The target is a MafI family immunity protein from Actinomycetes.

Target sequence: MDSRQLHAAVLSLLAESPVTRDEVRADVQELVAAGEVELAFDTMCSWIFDDQLEIEHDHHVRLVALGEALGDTTSAPRLSELVRNHV

Starting nanobody, numbered sequentially along its chain: QVQLQESGGGLVQAGGSLRLSCAVSGITISDYLMYWYRQAPGKQRELVAIIFNEVNLWYADSAKGRFTISRDNTKNTVYLQMDNLKPEDTAVYYCNAVLVADNYWGQGTQVTVSS

In silico complex, binder last:
Amino acid sequence: MDSRQLHAAVLSLLAESPVTRDEVRADVQELVAAGEVELAFDTMCSWIFDDQLEIEHDHHVRLVALGEALGDTTSAPRLSELVRNHV
Amino acid sequence: QVQLQESGGGLVQAGGSLRLSCAVSGITISDYLMYWYRQAPGKQRELVAIIFNEVNLWYADSAKGRFTISRDNTKNTVYLQMDNLKPEDTAVYYCNAVLVADNYWGQGTQVTVSS
Repeated sequence: MDSRQLHAAVLSLLAESPVTRDEVRADVQELVAAGEVELAFDTMCSWIFDDQLEIEHDHHVRLVALGEALGDTTSAPRLSELVRNHV
Repeated sequence: QVQLQESGGGLVQAGGSLRLSCAVSGITISDYLMYWYRQAPGKQRELVAIIFNEVNLWYADSAKGRFTISRDNTKNTVYLQMDNLKPEDTAVYYCNAVLVADNYWGQGTQVTVSS
């Protein structure tokens, strides 16, 4: 599996995410740099959940899509309660 | 100097097919996350498909089983094959290339599906 695009996906979703604390962003970035892309994804989603950060619907869809590509079907779906609903 | 140019849109009867192309210059698409979005009049833009690489693809529920995203890295082009089109697929379709802080959009191509 060519993981470069999956690394880029984690970093892009982090950059667009409501996770703004520098130390958290650095931790995720370091995990990606170490080749721990699945752990980086889990860590990013866990911070969104633990801090109860609201996310846009489109952002959540991209998190779910990346999780599916990484074989992690639990980290992003649990964030559905944090999705801003627009009608 | 980065350009994403969509083409292949048009008017098609329901049940028909279209193939959209996104020709890219100024960046190498294999380094970027490539997305197809669409936006119908009066609606929010929605994500349709993602290509992470040739084996990791994603589709919105509205597109599954009908749309296929692909790319040709030698032509630096991303495609969206759209089959069994429905009137609700009527929208402007946008190609989007993302790498961390880089976020590039095409101008869009209109797809109109008549009943």

All structures and binding effects described here are computed predictions, and none has been measured.

What does L99V, in the binder's CDR3, do to the starting design?

Result: Predicted affinity is essentially unchanged, and the mutation is not kept. L99 only grazes target A8 and S12, and the shorter valine grazes S12 alone, so there seems to be little to lose here. Elsewhere, binder N96 gains a hydrogen bond to target R62, while binder F52 loses its packing against target A65.

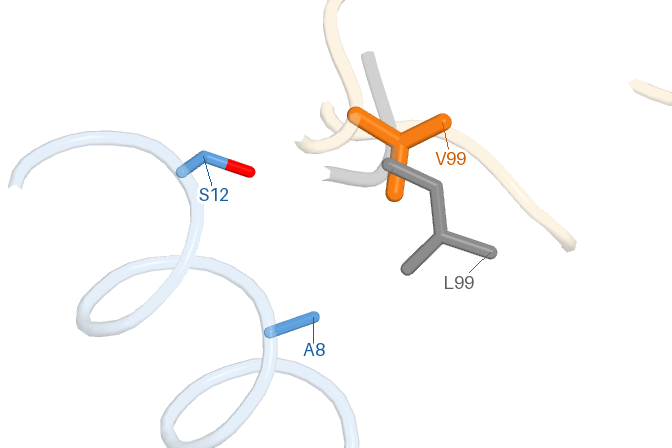
L99V is shown beside target A8 and S12, with the old side chain in gray, the new one in orange and the target's residues in blue. Only one of the repeated predictions is pictured each time, with dashes for its possible hydrogen bonds; a bond that most other predictions lack is treated as absent in the text.

What about V100F, at the next position in CDR3?

Result: The variant scores level with the starting design, which stays in place. Valine and phenylalanine both rest against target L11 and form a backbone hydrogen bond to target S12. The ring fits, but the hydrogen bond does not need it, and valine appears to supply enough nonpolar contact already.

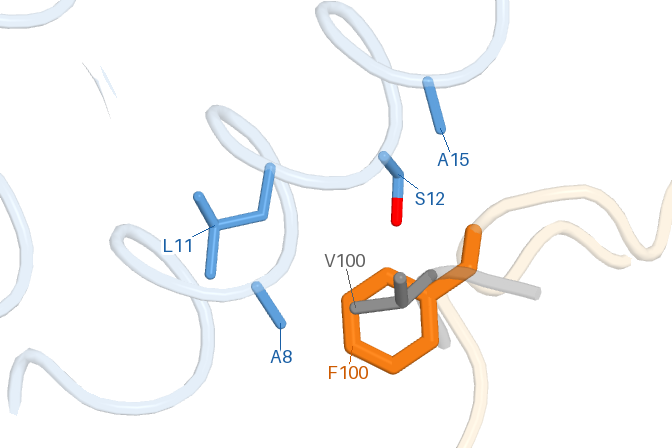
V100F is shown with target A8, L11, S12 and A15.

How do the CDR3 mutations V98L and L99V fare together?

Result: The pair is predicted to weaken binding greatly and is dropped. Binder V98 lies at the edge of contact with target S12 and E16, and the variant cannot be placed reliably on the target, so its new contacts are unknown. Because L99V alone makes little difference, suspicion falls on the longer leucine at 98, either by itself or in combination with V99.

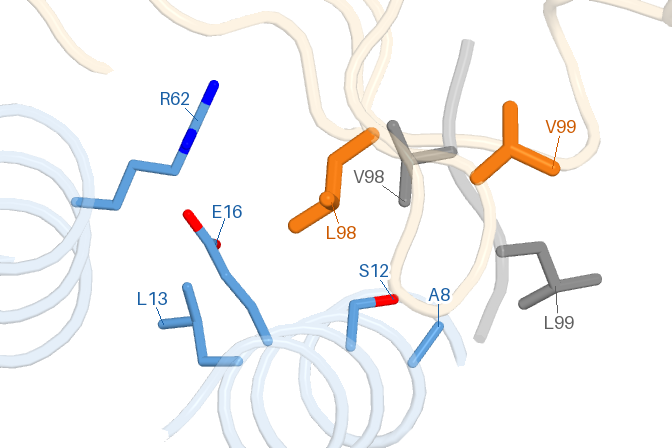
V98L and L99V are shown with target A8, S12, L13, E16 and R62.

What happens when L33A, in CDR1, accompanies L99V?

Result: Predicted affinity is much higher, and this variant becomes the best design so far. L33 packs against target Q5 and A9, whereas alanine only brushes Q5. V99 again makes just a light contact with target S12. Meanwhile, binder V98 now packs against S12, and binder N103 gains a hydrogen bond to target E16.

Since L99V alone is neutral, L33A is the likely source of the gain. The leucine may prop the binder away from the target's first helix, so that trimming it lets CDR3 settle closer. A side chain can touch the target and still be in the way.

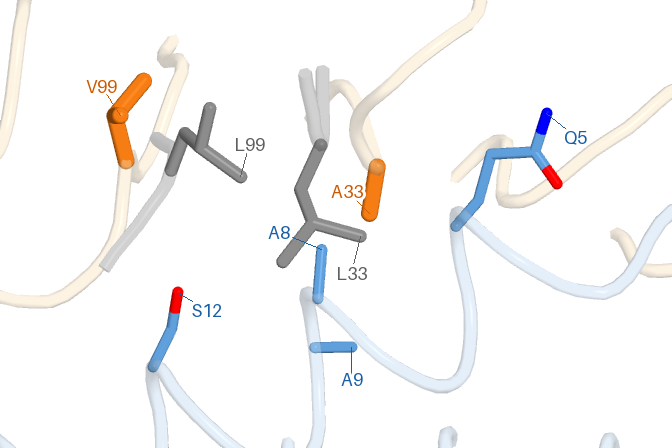
L33A and L99V are shown with target Q5, A8, A9 and S12.

With A33 and V99 in place, what is the effect of N103T in CDR3?

Result: The mutation is predicted to boost binding and is carried forward. Asparagine forms a hydrogen bond with target E16, while threonine has only a glancing contact with it, so the contacts do not explain the improvement. An exposed hydrogen bond can be worth little when water offers the same interaction, and the branched threonine may suit the local backbone better.

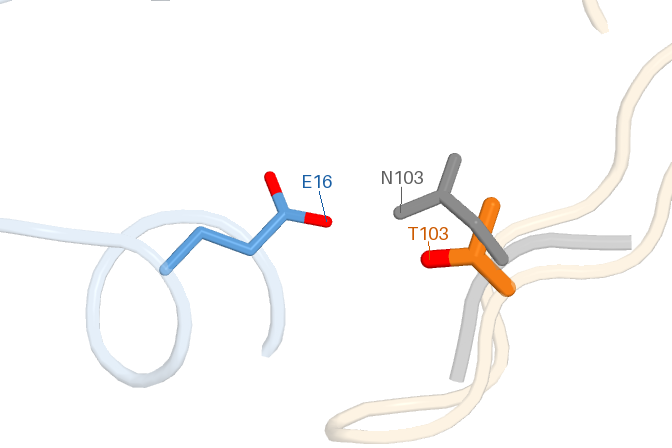
N103T is shown with target E16.

How does the binder respond to S30N in CDR1 together with N56Y in CDR2?

Result: This variant scores far below the best design so far and is discarded. Before the change, binder S30 makes a backbone hydrogen bond to target Q5, and binder N56 sits against target A69. Afterward there is no dependable model of the complex. A bulky tyrosine could crowd the helix that carries A69, but the effects of the two mutations cannot be separated.

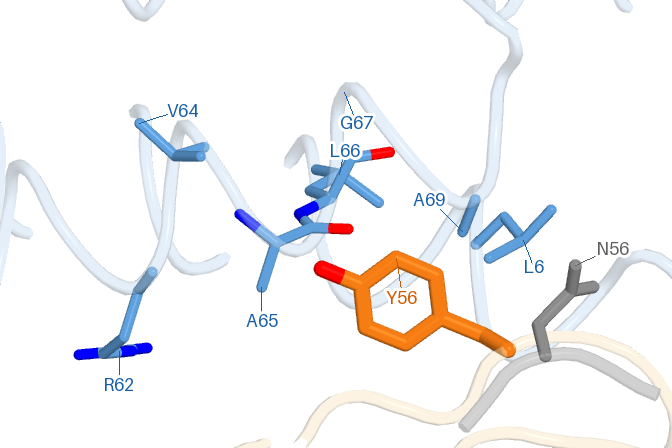
N56Y is shown near target L6, A65, L66 and A69, with the variant laid onto the earlier design's pose.

What comes of pairing S30R with Y35S, both in the CDR1 region?

Result: Predicted affinity is much lower, and neither mutation is retained. R30 preserves the backbone hydrogen bond to target Q5 but brings a positive charge close to target R4. At 35, tyrosine lies against target R62, whereas serine makes no lasting contact. Binder D31 picks up some packing against R4. Charge repulsion and the loss of an aromatic surface are both plausible costs, and either could dominate.

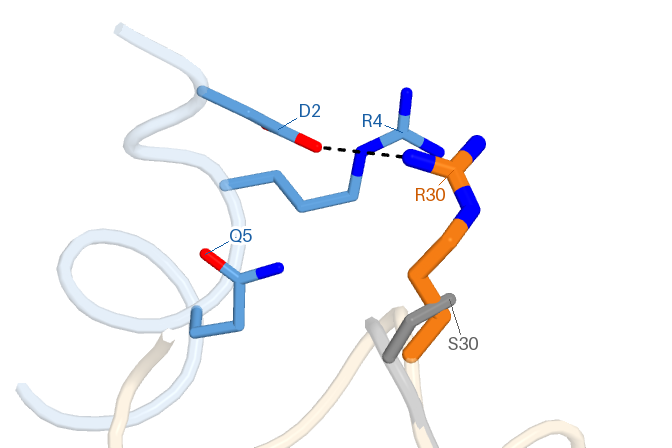
S30R is shown with target D2, R4 and Q5.

What if Y35W is combined with F52G in CDR2?

Result: The combination is predicted to be very harmful, yields no reliable bound arrangement and is set aside. Binder F52 normally nestles among target L6, A9, A65, L66 and A69, a nonpolar patch spanning two helices. Glycine leaves nothing to fill that patch, which seems the likelier problem. Tryptophan might also fit poorly where Y35 meets target R62, but it is not tested alone.

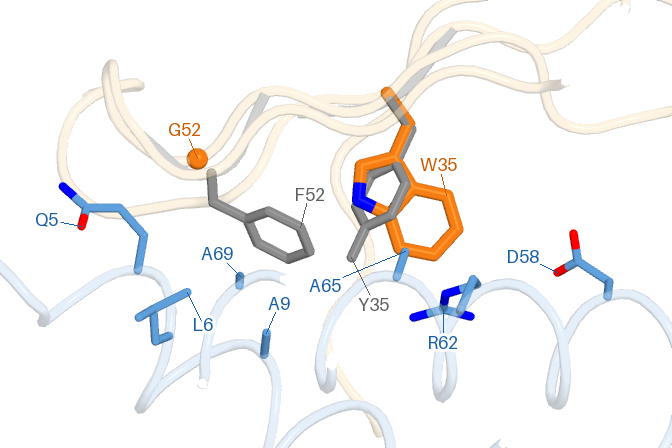
F52G and Y35W are shown with target L6, A9, R62, A65 and A69, with the variant laid onto the earlier design's pose.

What do N56K in CDR2 and D102N in CDR3 do as a pair?

Result: They are predicted to diminish binding sharply, so the best design so far stands. Binder N56 contacts target A69, while binder D102 has no steady partner on the target. The variant's position on the target is too uncertain to give new contacts. A long, charged lysine may be ill suited to the nonpolar surface at A69, though D102N could matter indirectly through the shape or charge of its loop.

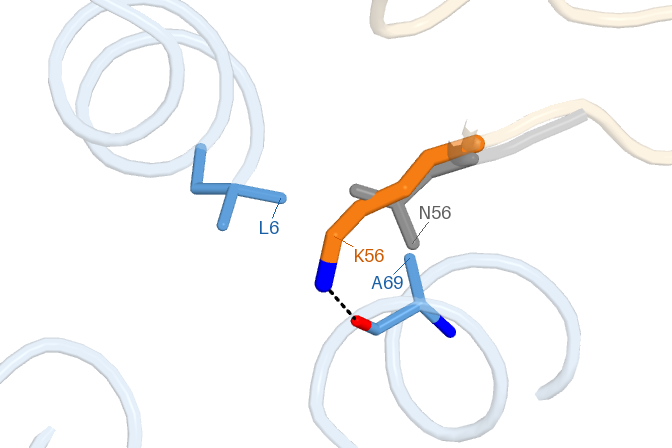
N56K is shown with target L6 and A69.

How does the design fare with Y35D and F52Y?

Result: The variant scores far below the best design so far and is not adopted. D35 trades the tyrosine's packing on target R62 for a salt bridge with it. Y52 keeps contact with target L6, A9, L66 and A69 and adds a hydrogen bond to the backbone of L66, but no longer packs against A65. Binder Y37, in the framework, loses both its hydrogen bond and its packing with target D58.

New polar bonds need not repay the cost of stripping water from a carboxylate or a hydroxyl. That cost and the lost contacts could account for the outcome, although neither mutation can be singled out.

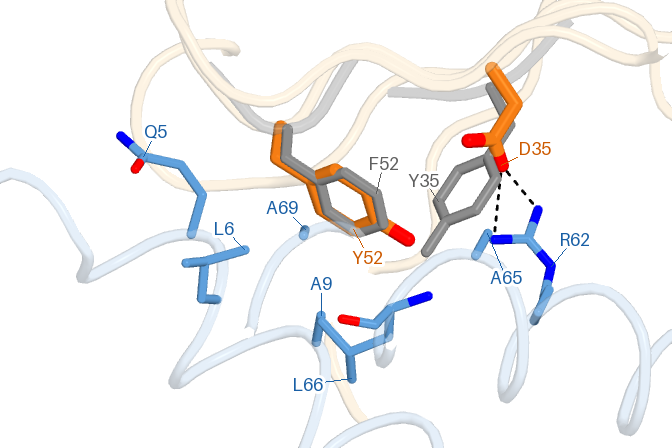
F52Y and Y35D are shown with target L6, A9, R62, A65, L66 and A69.

What is the effect of N56H in CDR2 along with V98L in CDR3?

Result: Predicted affinity is lower, and both mutations are left behind. H56 keeps the contact with target A69, adds a hydrogen bond to its backbone and reaches target L6. L98 packs against target R62 as well as the S12 that valine already meets. Binder Y32, however, loses its packing on target A8. The larger side chains may shift the binder from a better fit, but the added contacts give no clear reason for the decline.

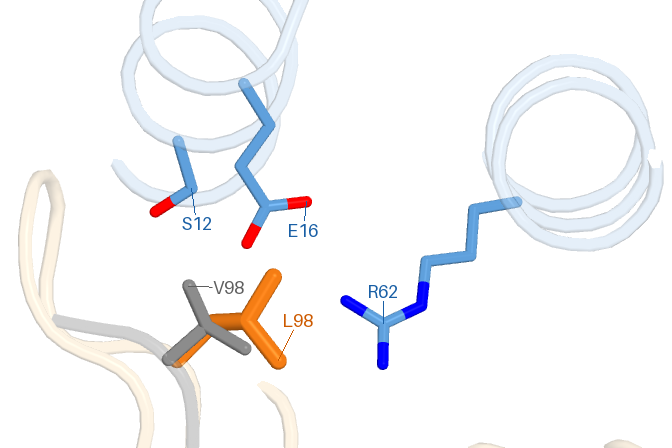
V98L is shown with target S12, E16 and R62.

And if V98L is paired with N53D in CDR2?

Result: This pair is predicted to weaken binding greatly and is also dropped. Binder N53 lightly touches target D2, Q5 and L6, while D53 skims target S3 and Q5. A new negative charge near target D2 could be unfavorable. L98 now packs against target S12 and E16. All three variants containing V98L score below the designs they are made from, which suggests that leucine is a poor fit, although it never appears alone.

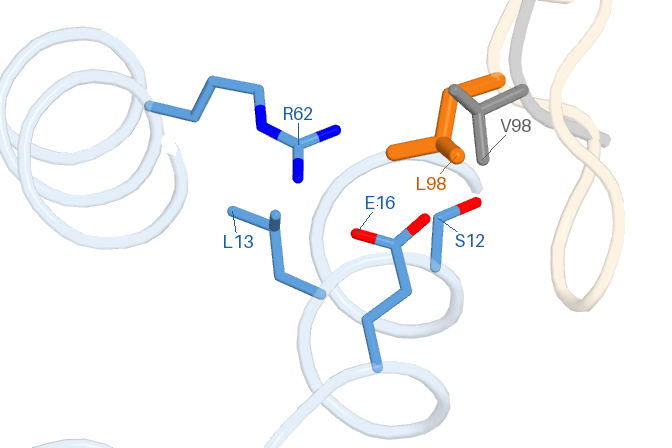
V98L is shown with target S12, L13, E16 and R62.

What happens with V98R and V100F together in CDR3?

Result: The pair is predicted to strengthen binding, and the variant takes over as the best design so far. Where V98 simply packs against target S12, R98 makes a backbone hydrogen bond to it and forms salt bridges with target E16 and D58. It also lies against target R62, despite their like charges. F100 retains the backbone hydrogen bond to S12 and adds packing on target A8 and L11. The earlier neutral result for V100F points toward position 98, where the two acidic neighbors may offset repulsion from R62.

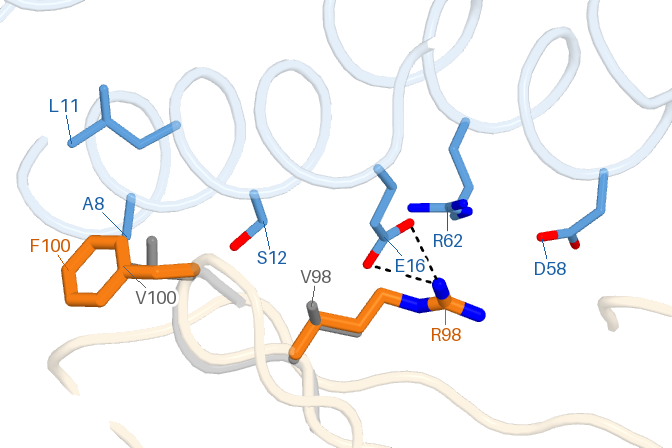
V98R and V100F are shown with target A8, L11, S12, E16, D58 and R62.

With R98 present, what does reversing the other mutation, F100V, do?

Result: The reversal is predicted to be harmless but no help, so F100 stays. Valine gives up the contact with target A8 while holding on to L11 and the backbone hydrogen bond to S12. The ring again appears dispensable, which supports V98R as the source of the preceding gain.

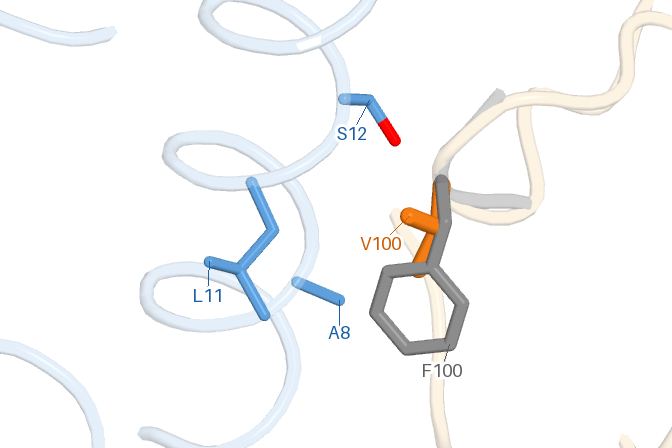
F100V is shown with target A8, L11 and S12.

What follows from S30T in CDR1 combined with F52N in CDR2?

Result: Predicted affinity is far lower, no trustworthy docked structure emerges, and the variant is rejected. Threonine is a modest change from binder S30, whose bond to target Q5 runs through the backbone. Replacing F52 is more drastic, since a small polar amide is a poor match for target L6, A9, A65, L66 and A69. That is the more probable cause, consistent with the other variants at 52, though each carries a second mutation.

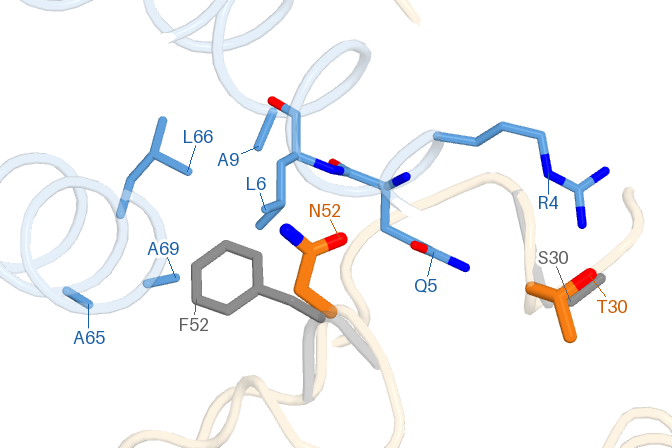
F52N and S30T are shown with target Q5, L6, A9, A65, L66 and A69, with the variant laid onto the earlier design's pose.

What does R98P do in CDR3?

Result: Predicted affinity is about the same, and R98 is retained. Proline loses the salt bridges to target E16 and D58 and the packing on R62, but it also removes the like-charge encounter with R62. The backbone hydrogen bond to target S12 survives. The salt bridges therefore seem unnecessary for the gain at this position. What arginine and proline share, and valine and leucine lack in these models, is that backbone bond, so the shape of the loop may matter more than charge.

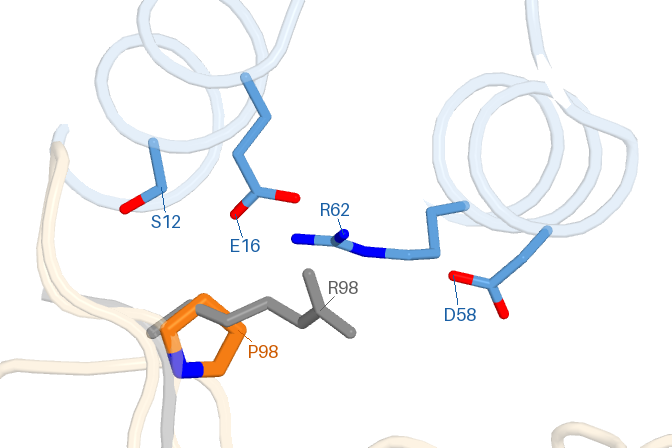
R98P is shown with target S12, E16, D58 and R62.

The best design overall carries L33A, V98R, L99V, V100F and N103T. It has a confidently modelled interface and a predicted affinity much higher than that of the starting nanobody.

Final sequence: QVQLQESGGGLVQAGGSLRLSCAVSGITISDYAMYWYRQAPGKQRELVAIIFNEVNLWYADSAKGRFTISRDNTKNTVYLQMDNLKPEDTAVYYCNARVFADTYWGQGTQVTVSS

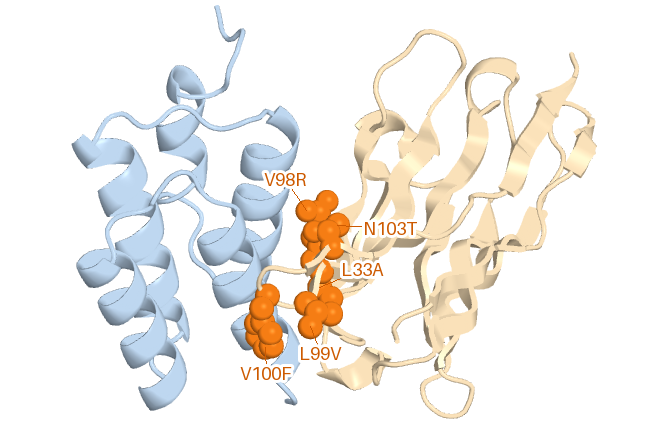
The whole final complex is shown with the target in pale blue, the binder in pale orange and the side chains that differ from the start as orange spheres.

What does this target want from a binder?

The predictions favor a nonpolar aromatic anchor, binder F52, in the patch formed by target L6, A9, A65, L66 and A69. Around it, binder W58 covers target V61 and A65, binder Y35 lies against target R62, and binder Y37 meets target D58. Along the target's first helix, binder D31 pairs with R4, Y32 rests on A8, and S30 bonds through the backbone to Q5. Of these residues, only S30, Y35 and F52 are probed by mutation.

The predicted gains come with a small side chain at binder position 33, threonine at 103, and a CDR3 that makes backbone hydrogen bonds to target S12 from both 98 and 100. Arginine or proline serves at 98, leucine or valine at 99, and valine or phenylalanine at 100.

The predictions argue against replacing F52 or Y35, enlarging N56, putting leucine at 98, or placing like charges beside target R4 and D2, although all of these warnings rest on paired mutations. Overall, they favor a close fit with the aromatic contacts intact over simply adding salt bridges and side-chain hydrogen bonds.